# Side-chain substitutions in a minibinder against a TfoX N-terminal domain

The site posed a mixed chemical problem: aromatic and aliphatic side chains, many on loops, lay among charged ones, so a binder had to cover nonpolar surface without burying unpaired charge. The target was a TfoX N-terminal domain-containing protein from Gammaproteobacteria. All structures and binding outcomes here were computed, and none was measured.

Target sequence: MRVKSSLVIYVSEQLGFLGRISNRAIFGGVGIFCEERLLGIVFEEVLYLHTDKINIADYESRGMPQFKPYPNAFDLTTDHHRVPVEVVQDPEQLKSWGQRSLTASIESARAKQLAGIERVRHLKRKRKKKTPHRG

Starting 94-residue binder: SREEELIRALIRLAVEYAKEKYGMDAKLEGREDDDVYYLRFGDLLFVIAINRDEDTGEVSYTASVYEIDEETNESELLFIIEIDEDGRSRLLKI

The binder's sheet lay across the target's loops, with its first helix against a target helix. Each mutant was made from and compared with the reference, the best design up to that point. Residues belong to the binder unless marked as the target's.

## 1. T62->I, Y66->F, L77->G, E82->D

This mutant scored far below the reference and had no reliable pose. Y66 had packed on target L76 and hydrogen-bonded to the target T77 backbone, a bond phenylalanine's ring cannot make. Glycine removed the side chain touching target T78, and aspartate shortened the salt-bridge partner of target R24. Any of these could have mattered.

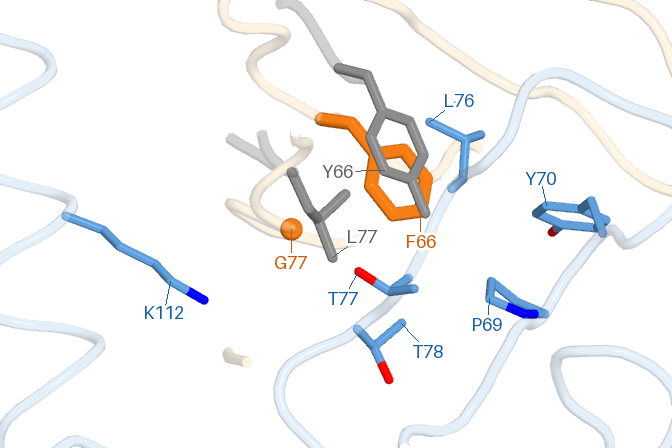
Y66->F and L77->G near target L76, T77 and T78, with old side chains gray, new ones orange and target residues blue. The close-ups each come from a single predicted structure, whose polar contacts are dashed; the text counts only contacts that most of the models share.

## 2. L45->E, L92->F

The pair scored far below the reference, with no dependable placement. L45, on strand 3, had rested on target F74 and L76, where a carboxylate would probably shed water without finding a partner. L92 had only grazed the target.

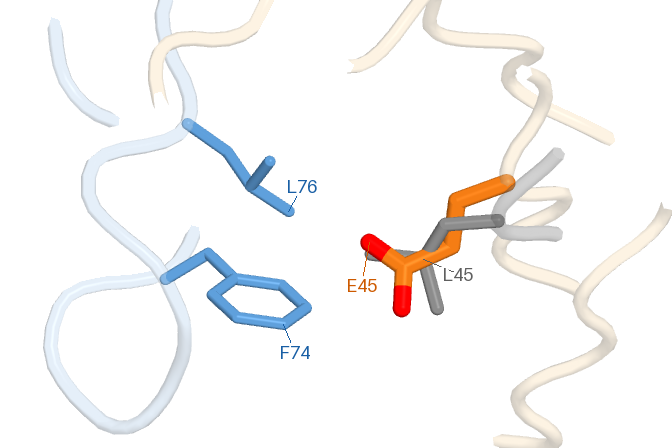
L45->E, overlaid on the earlier pose, beside target F74 and L76.

## 3. Y22->F, E54->D

These conservative substitutions scored below the reference. Helix residue 22 still packed on target G116, and loop residue D54 met target R2 more closely than E54 had. The contacts did not explain the decline.

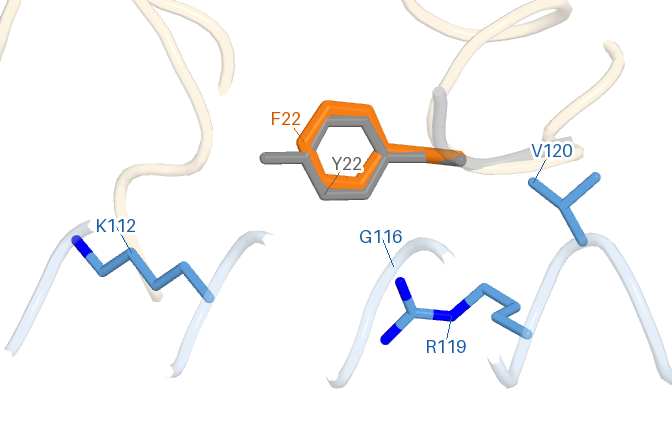
Y22->F near target G116, R119 and V120.

## 4. E54->F, I68->V

The mutant scored above the reference and replaced it. F54 packed on target R2, plausibly because an aromatic face suits arginine. V68, on strand 4, traded slight contact with target L76 for packing on target F74. Y38 also gained a hydrogen bond to the target P71 backbone. Both substitutions were carried forward, their contributions unresolved.

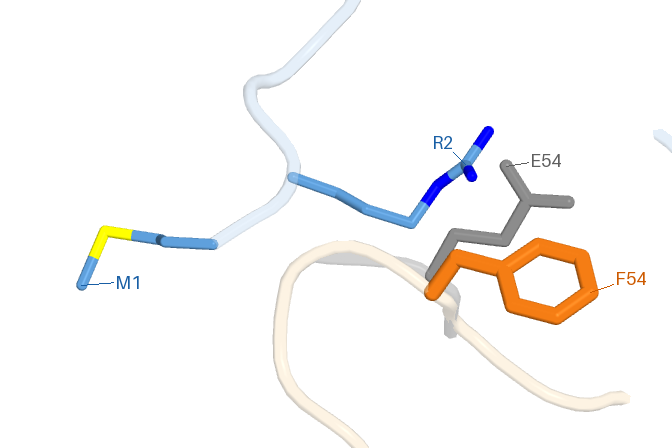
E54->F beside target M1 and R2.

## 5. K21->M, R52->M, Y66->A, E74->D

This set scored below the reference. Alanine gave up Y66's bond to the target T77 backbone and most of its packing on target L76. The other positions were peripheral before and after, making the missing ring the likeliest cause.

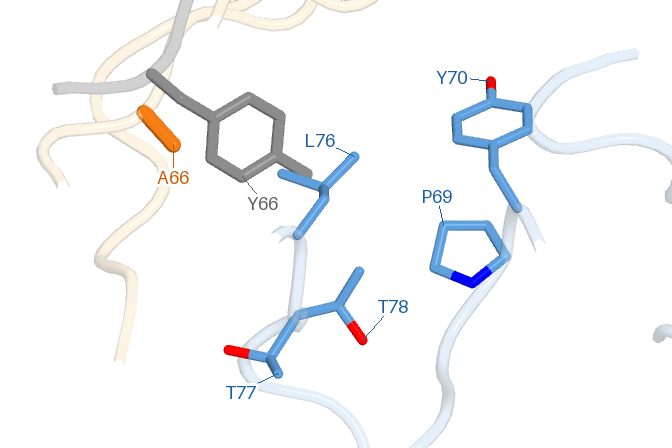
Y66->A near target Y70, L76 and T77.

## 6. Y38->F, L92->T

The result was a score below the reference. Without its hydroxyl, residue 38 on strand 2 lost the bond to the target P71 backbone, although it reached target A73, F74 and L76. T92 remained marginal. The binder shifted, and N51 and Y66 lost bonds to the target backbone, suggesting that extra packing did not repay the polar losses.

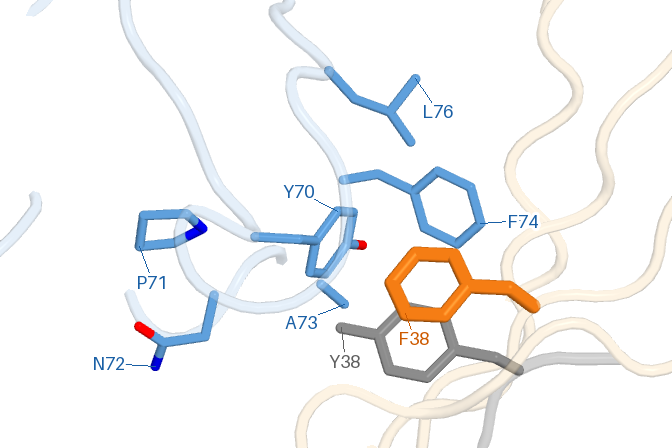
Y38->F among target Y70, P71, A73, F74 and L76.

## 7. R52->E, F54->E, E67->D, N73->G

Together these scored far below the reference and left the pose uncertain. The ring against target R2 was gone, as was the side chain against target F74 at position 73, where glycine may also have loosened strand 5. The acid paired with target R119 was shortened. No single cause could be isolated.

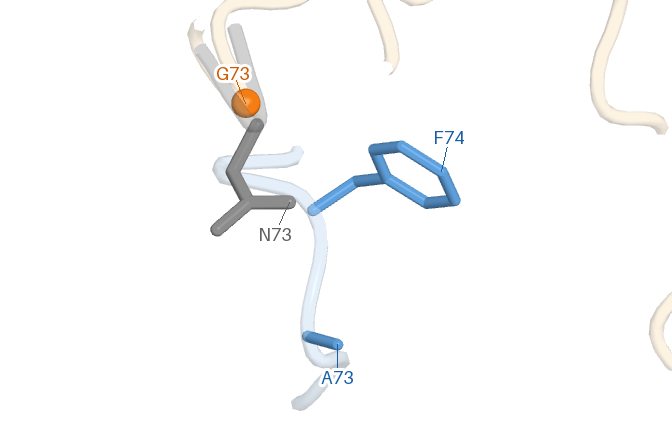
N73->G, overlaid on the earlier pose, near target A73 and F74.

## 8. D55->W, V68->L, N73->V, K93->Y

The mutant scored far below the reference. W55 spread over target R2, V3, K4 and V30, but L68 and V73 both left target F74. Y93 bonded to target D79, whereas K93 had packed on target R37 and paired backbones with target L38. The pose moved, and those lost anchors apparently outweighed the new contacts.

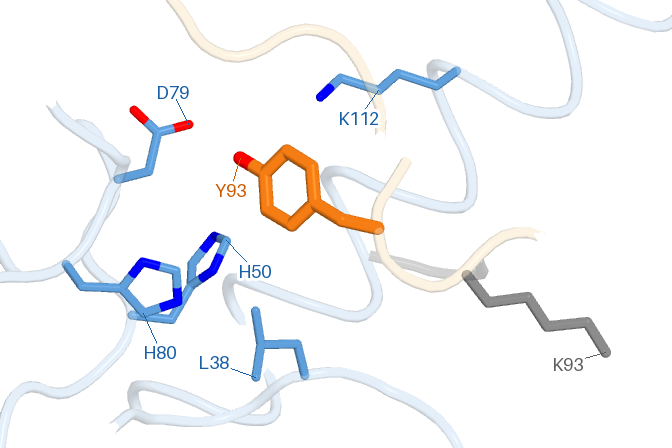
K93->Y near target L38 and D79, with the old binder overlaid on the new pose.

## 9. S75->A, E82->Q

This pair scored about level with the reference, which was retained. Alanine exchanged a bond to the target D75 backbone for packing on target L76, while glutamine gave up the salt bridge to target R24. Either those polar contacts contributed little, or the gains offset their loss.

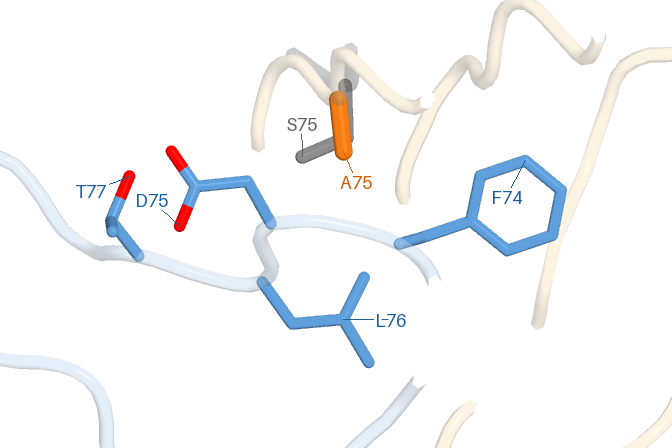
S75->A beside target D75, L76 and T77.

## 10. Y38->W, L45->F, E67->L, L92->F

These nonpolar replacements scored below the reference. F45 added target F74, F92 pressed on target R24, I26 and F33, and L67 packed along the target helix. However, the salt bridge to target R119 vanished, and residue 38, N51 and D55 lost bonds to the target backbone as the binder shifted. Added bulk seemed a poor exchange for polar pairing.

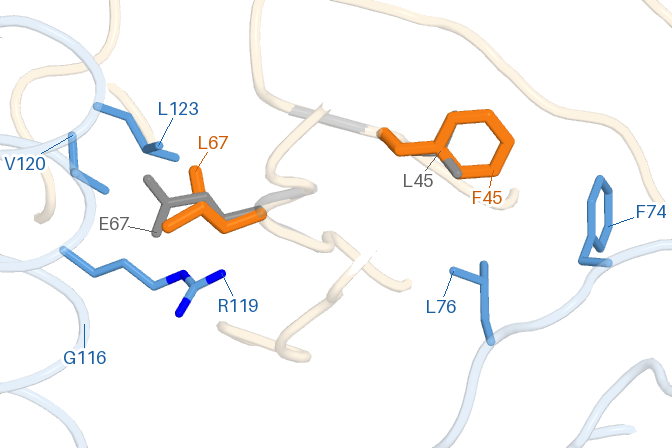
E67->L and L45->F near target F74, L76, R119 and L123, with the old binder overlaid on the new pose.

## 11. N51->F, D53->F, E70->V, K93->Y

This combination scored far below the reference and could not be placed with confidence. N51, on strand 3, had packed on target A25 and I26 and bonded to the target F27 backbone. Phenylalanines at 51 and 53 may have crowded that turn, though the residues touching target F74 and R37 also changed.

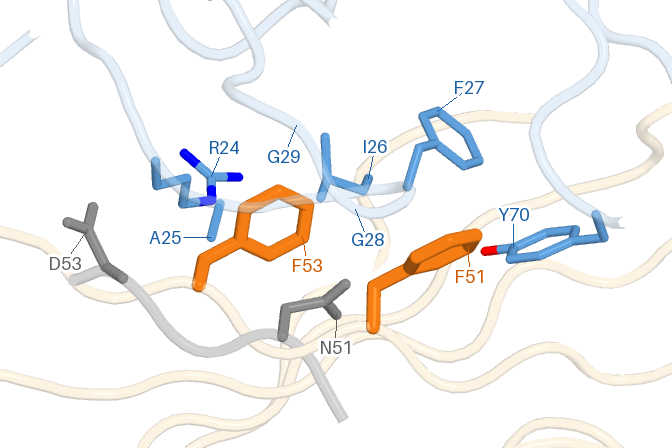
N51->F and D53->F, overlaid on the earlier pose, near target A25, I26 and F27.

## 12. F54->Y, V68->M, D69->E, I80->L

The score fell below that of the reference. Y54 kept target R2, M68 moved from target F74 to L76, L80 moved from target F27 to I26, and E69 made no lasting contact. Y38, N51 and Y66 lost their bonds to the target backbone, perhaps through small changes in fit.

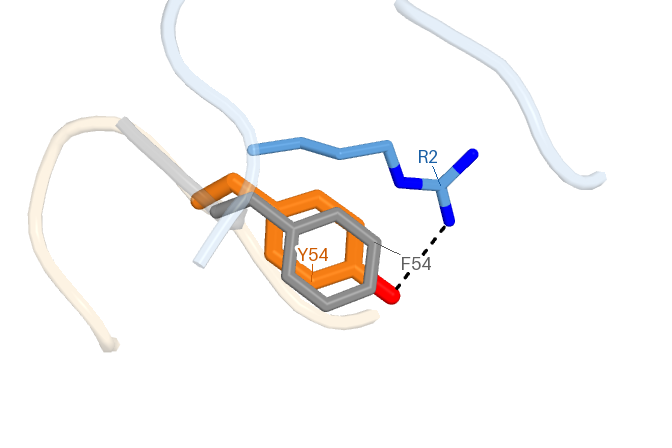
F54->Y beside target R2.

## 13. K21->R, A49->L, R52->Y, S64->D

The mutant scored far below the reference, without a trustworthy pose. A49 had packed on target Y70, and S64 had skirted target F27 and Y70. Leucine may have been too large there, or aspartate too polar for the aromatic surroundings. Positions 21 and 52 had made only slight contact.

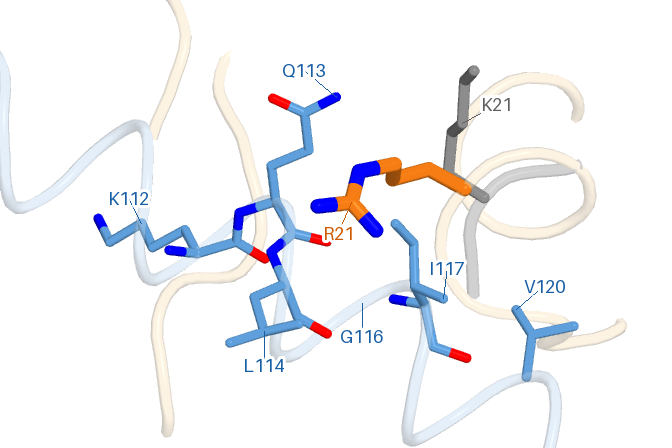
K21->R, overlaid on the earlier pose, near target G116, I117 and V120.

## 14. S64->P, Y66->W, E67->D, S75->N

This set scored above the reference and was carried forward whole. P64 packed on target F27, which serine had only skirted. W66 kept tyrosine's contacts and added target F27, P69 and Y70, consistent with a larger ring that still donates a hydrogen bond. D67 retained the salt bridge to target R119. N75 kept serine's bond to the target D75 backbone and added target L76 and T77. The pose shifted and Y38 lost its bond to target P71, so that bond appeared dispensable here. No substitution could be credited alone.

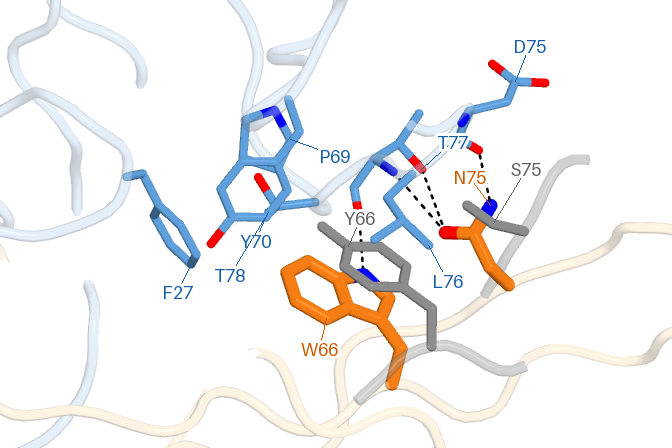
Y66->W and S75->N among target F27, P69, Y70, D75, L76 and T77.

## 15. E32->K, E76->L, R90->F, L92->Y

These changes scored below the new reference. On strand 6, F90 lost the salt bridge to target E36 and made no lasting contact, while Y92 lost leucine's packing on target R24. L76 still touched target K112, and K32 was out of contact. Relieving the like-charge approach of R90 to target R24 apparently did not compensate.

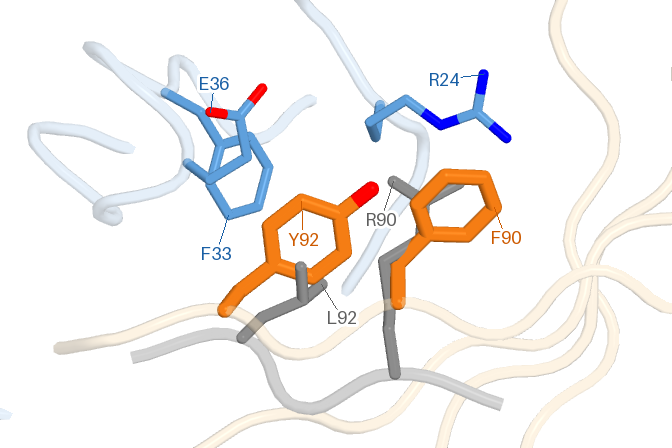
L92->Y and R90->F near target R24, F33 and E36.

## 16. R52->E, D55->E

The double mutant scored far below the reference. E55 packed on target K4 but lost the backbone pairing with target V3, and E52 remained marginal. Such modest contact changes did not explain so large a drop, although R52->E had also appeared in mutant 7.

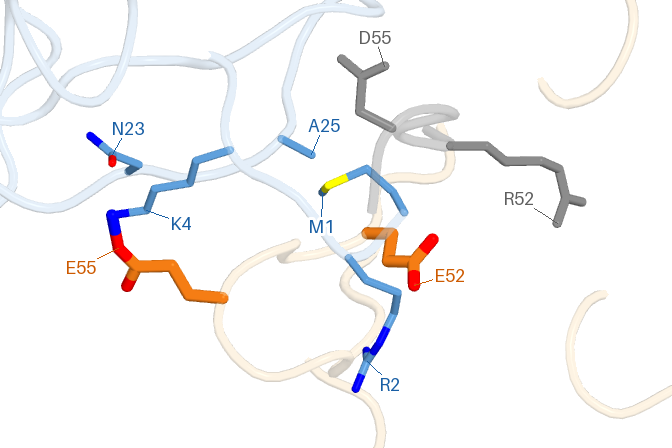
D55->E and R52->E near target R2, K4 and A25, with the old binder overlaid on the new pose.

## 17. E32->D, F54->Y, E82->L, L92->K

This mutant scored far below the reference and yielded no reliable pose. Positions 32 and 54 now had little or no contact. L82 removed the acid beside target R24, while K92 put a positive charge where leucine had packed on target R24, F33 and E36. Since mutant 9 tolerated losing that acid, the lysine, or the two changes together, seemed the likelier cause.

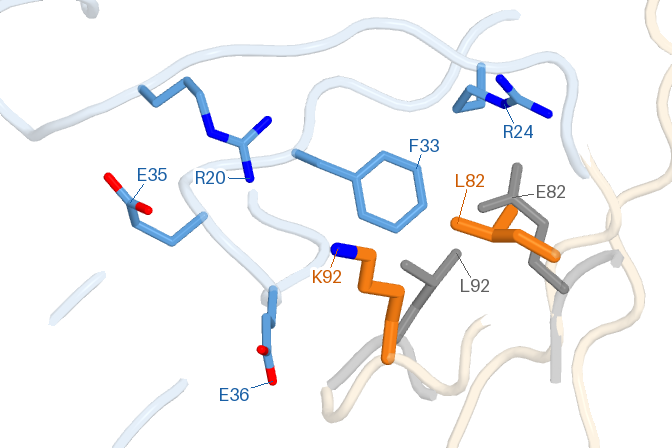
L92->K and E82->L, overlaid on the earlier pose, near target R24, F33 and E36.

## Final design and requirements of the site

Mutant 14 was the best overall, scoring above the starting design with a confidently predicted interface. It carried E54->F, S64->P, Y66->W, E67->D, I68->V and S75->N.

Final sequence: SREEELIRALIRLAVEYAKEKYGMDAKLEGREDDDVYYLRFGDLLFVIAINRDFDTGEVSYTAPVWDVDEETNENELLFIIEIDEDGRSRLLKI

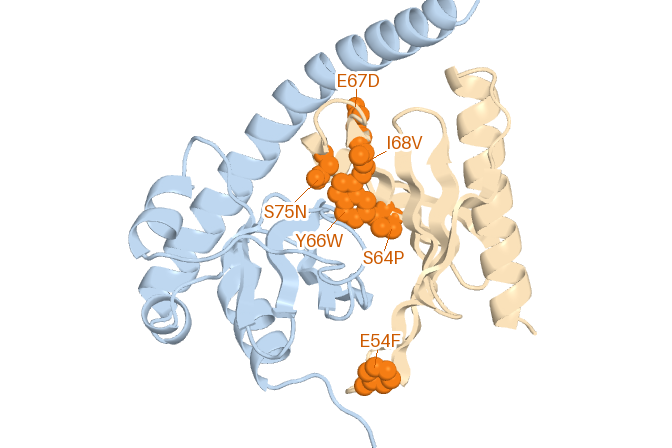
The final complex, with the target pale blue, the binder pale orange and side chains changed from the start as orange spheres.

Because substitutions were always combined, these preferences remain inferences. The predictions favored a large, hydrogen-bonding aromatic at 66, covering target F27, P69, Y70 and L76 and reaching the target T77 backbone. Around it they favored compact nonpolar residues at 45, 49 and 64, tyrosine at 38, and asparagine at 51 and 75. At the edges they favored an acid at 67 for target R119, arginine at 90 for target E36, leucine at 92, and lysine at 93 along the target strand. They disfavored sets that put charge against nonpolar patches, introduced glycine into strand 5, added bulk at the cost of polar contacts, or replaced R52, whose role the contacts left unexplained.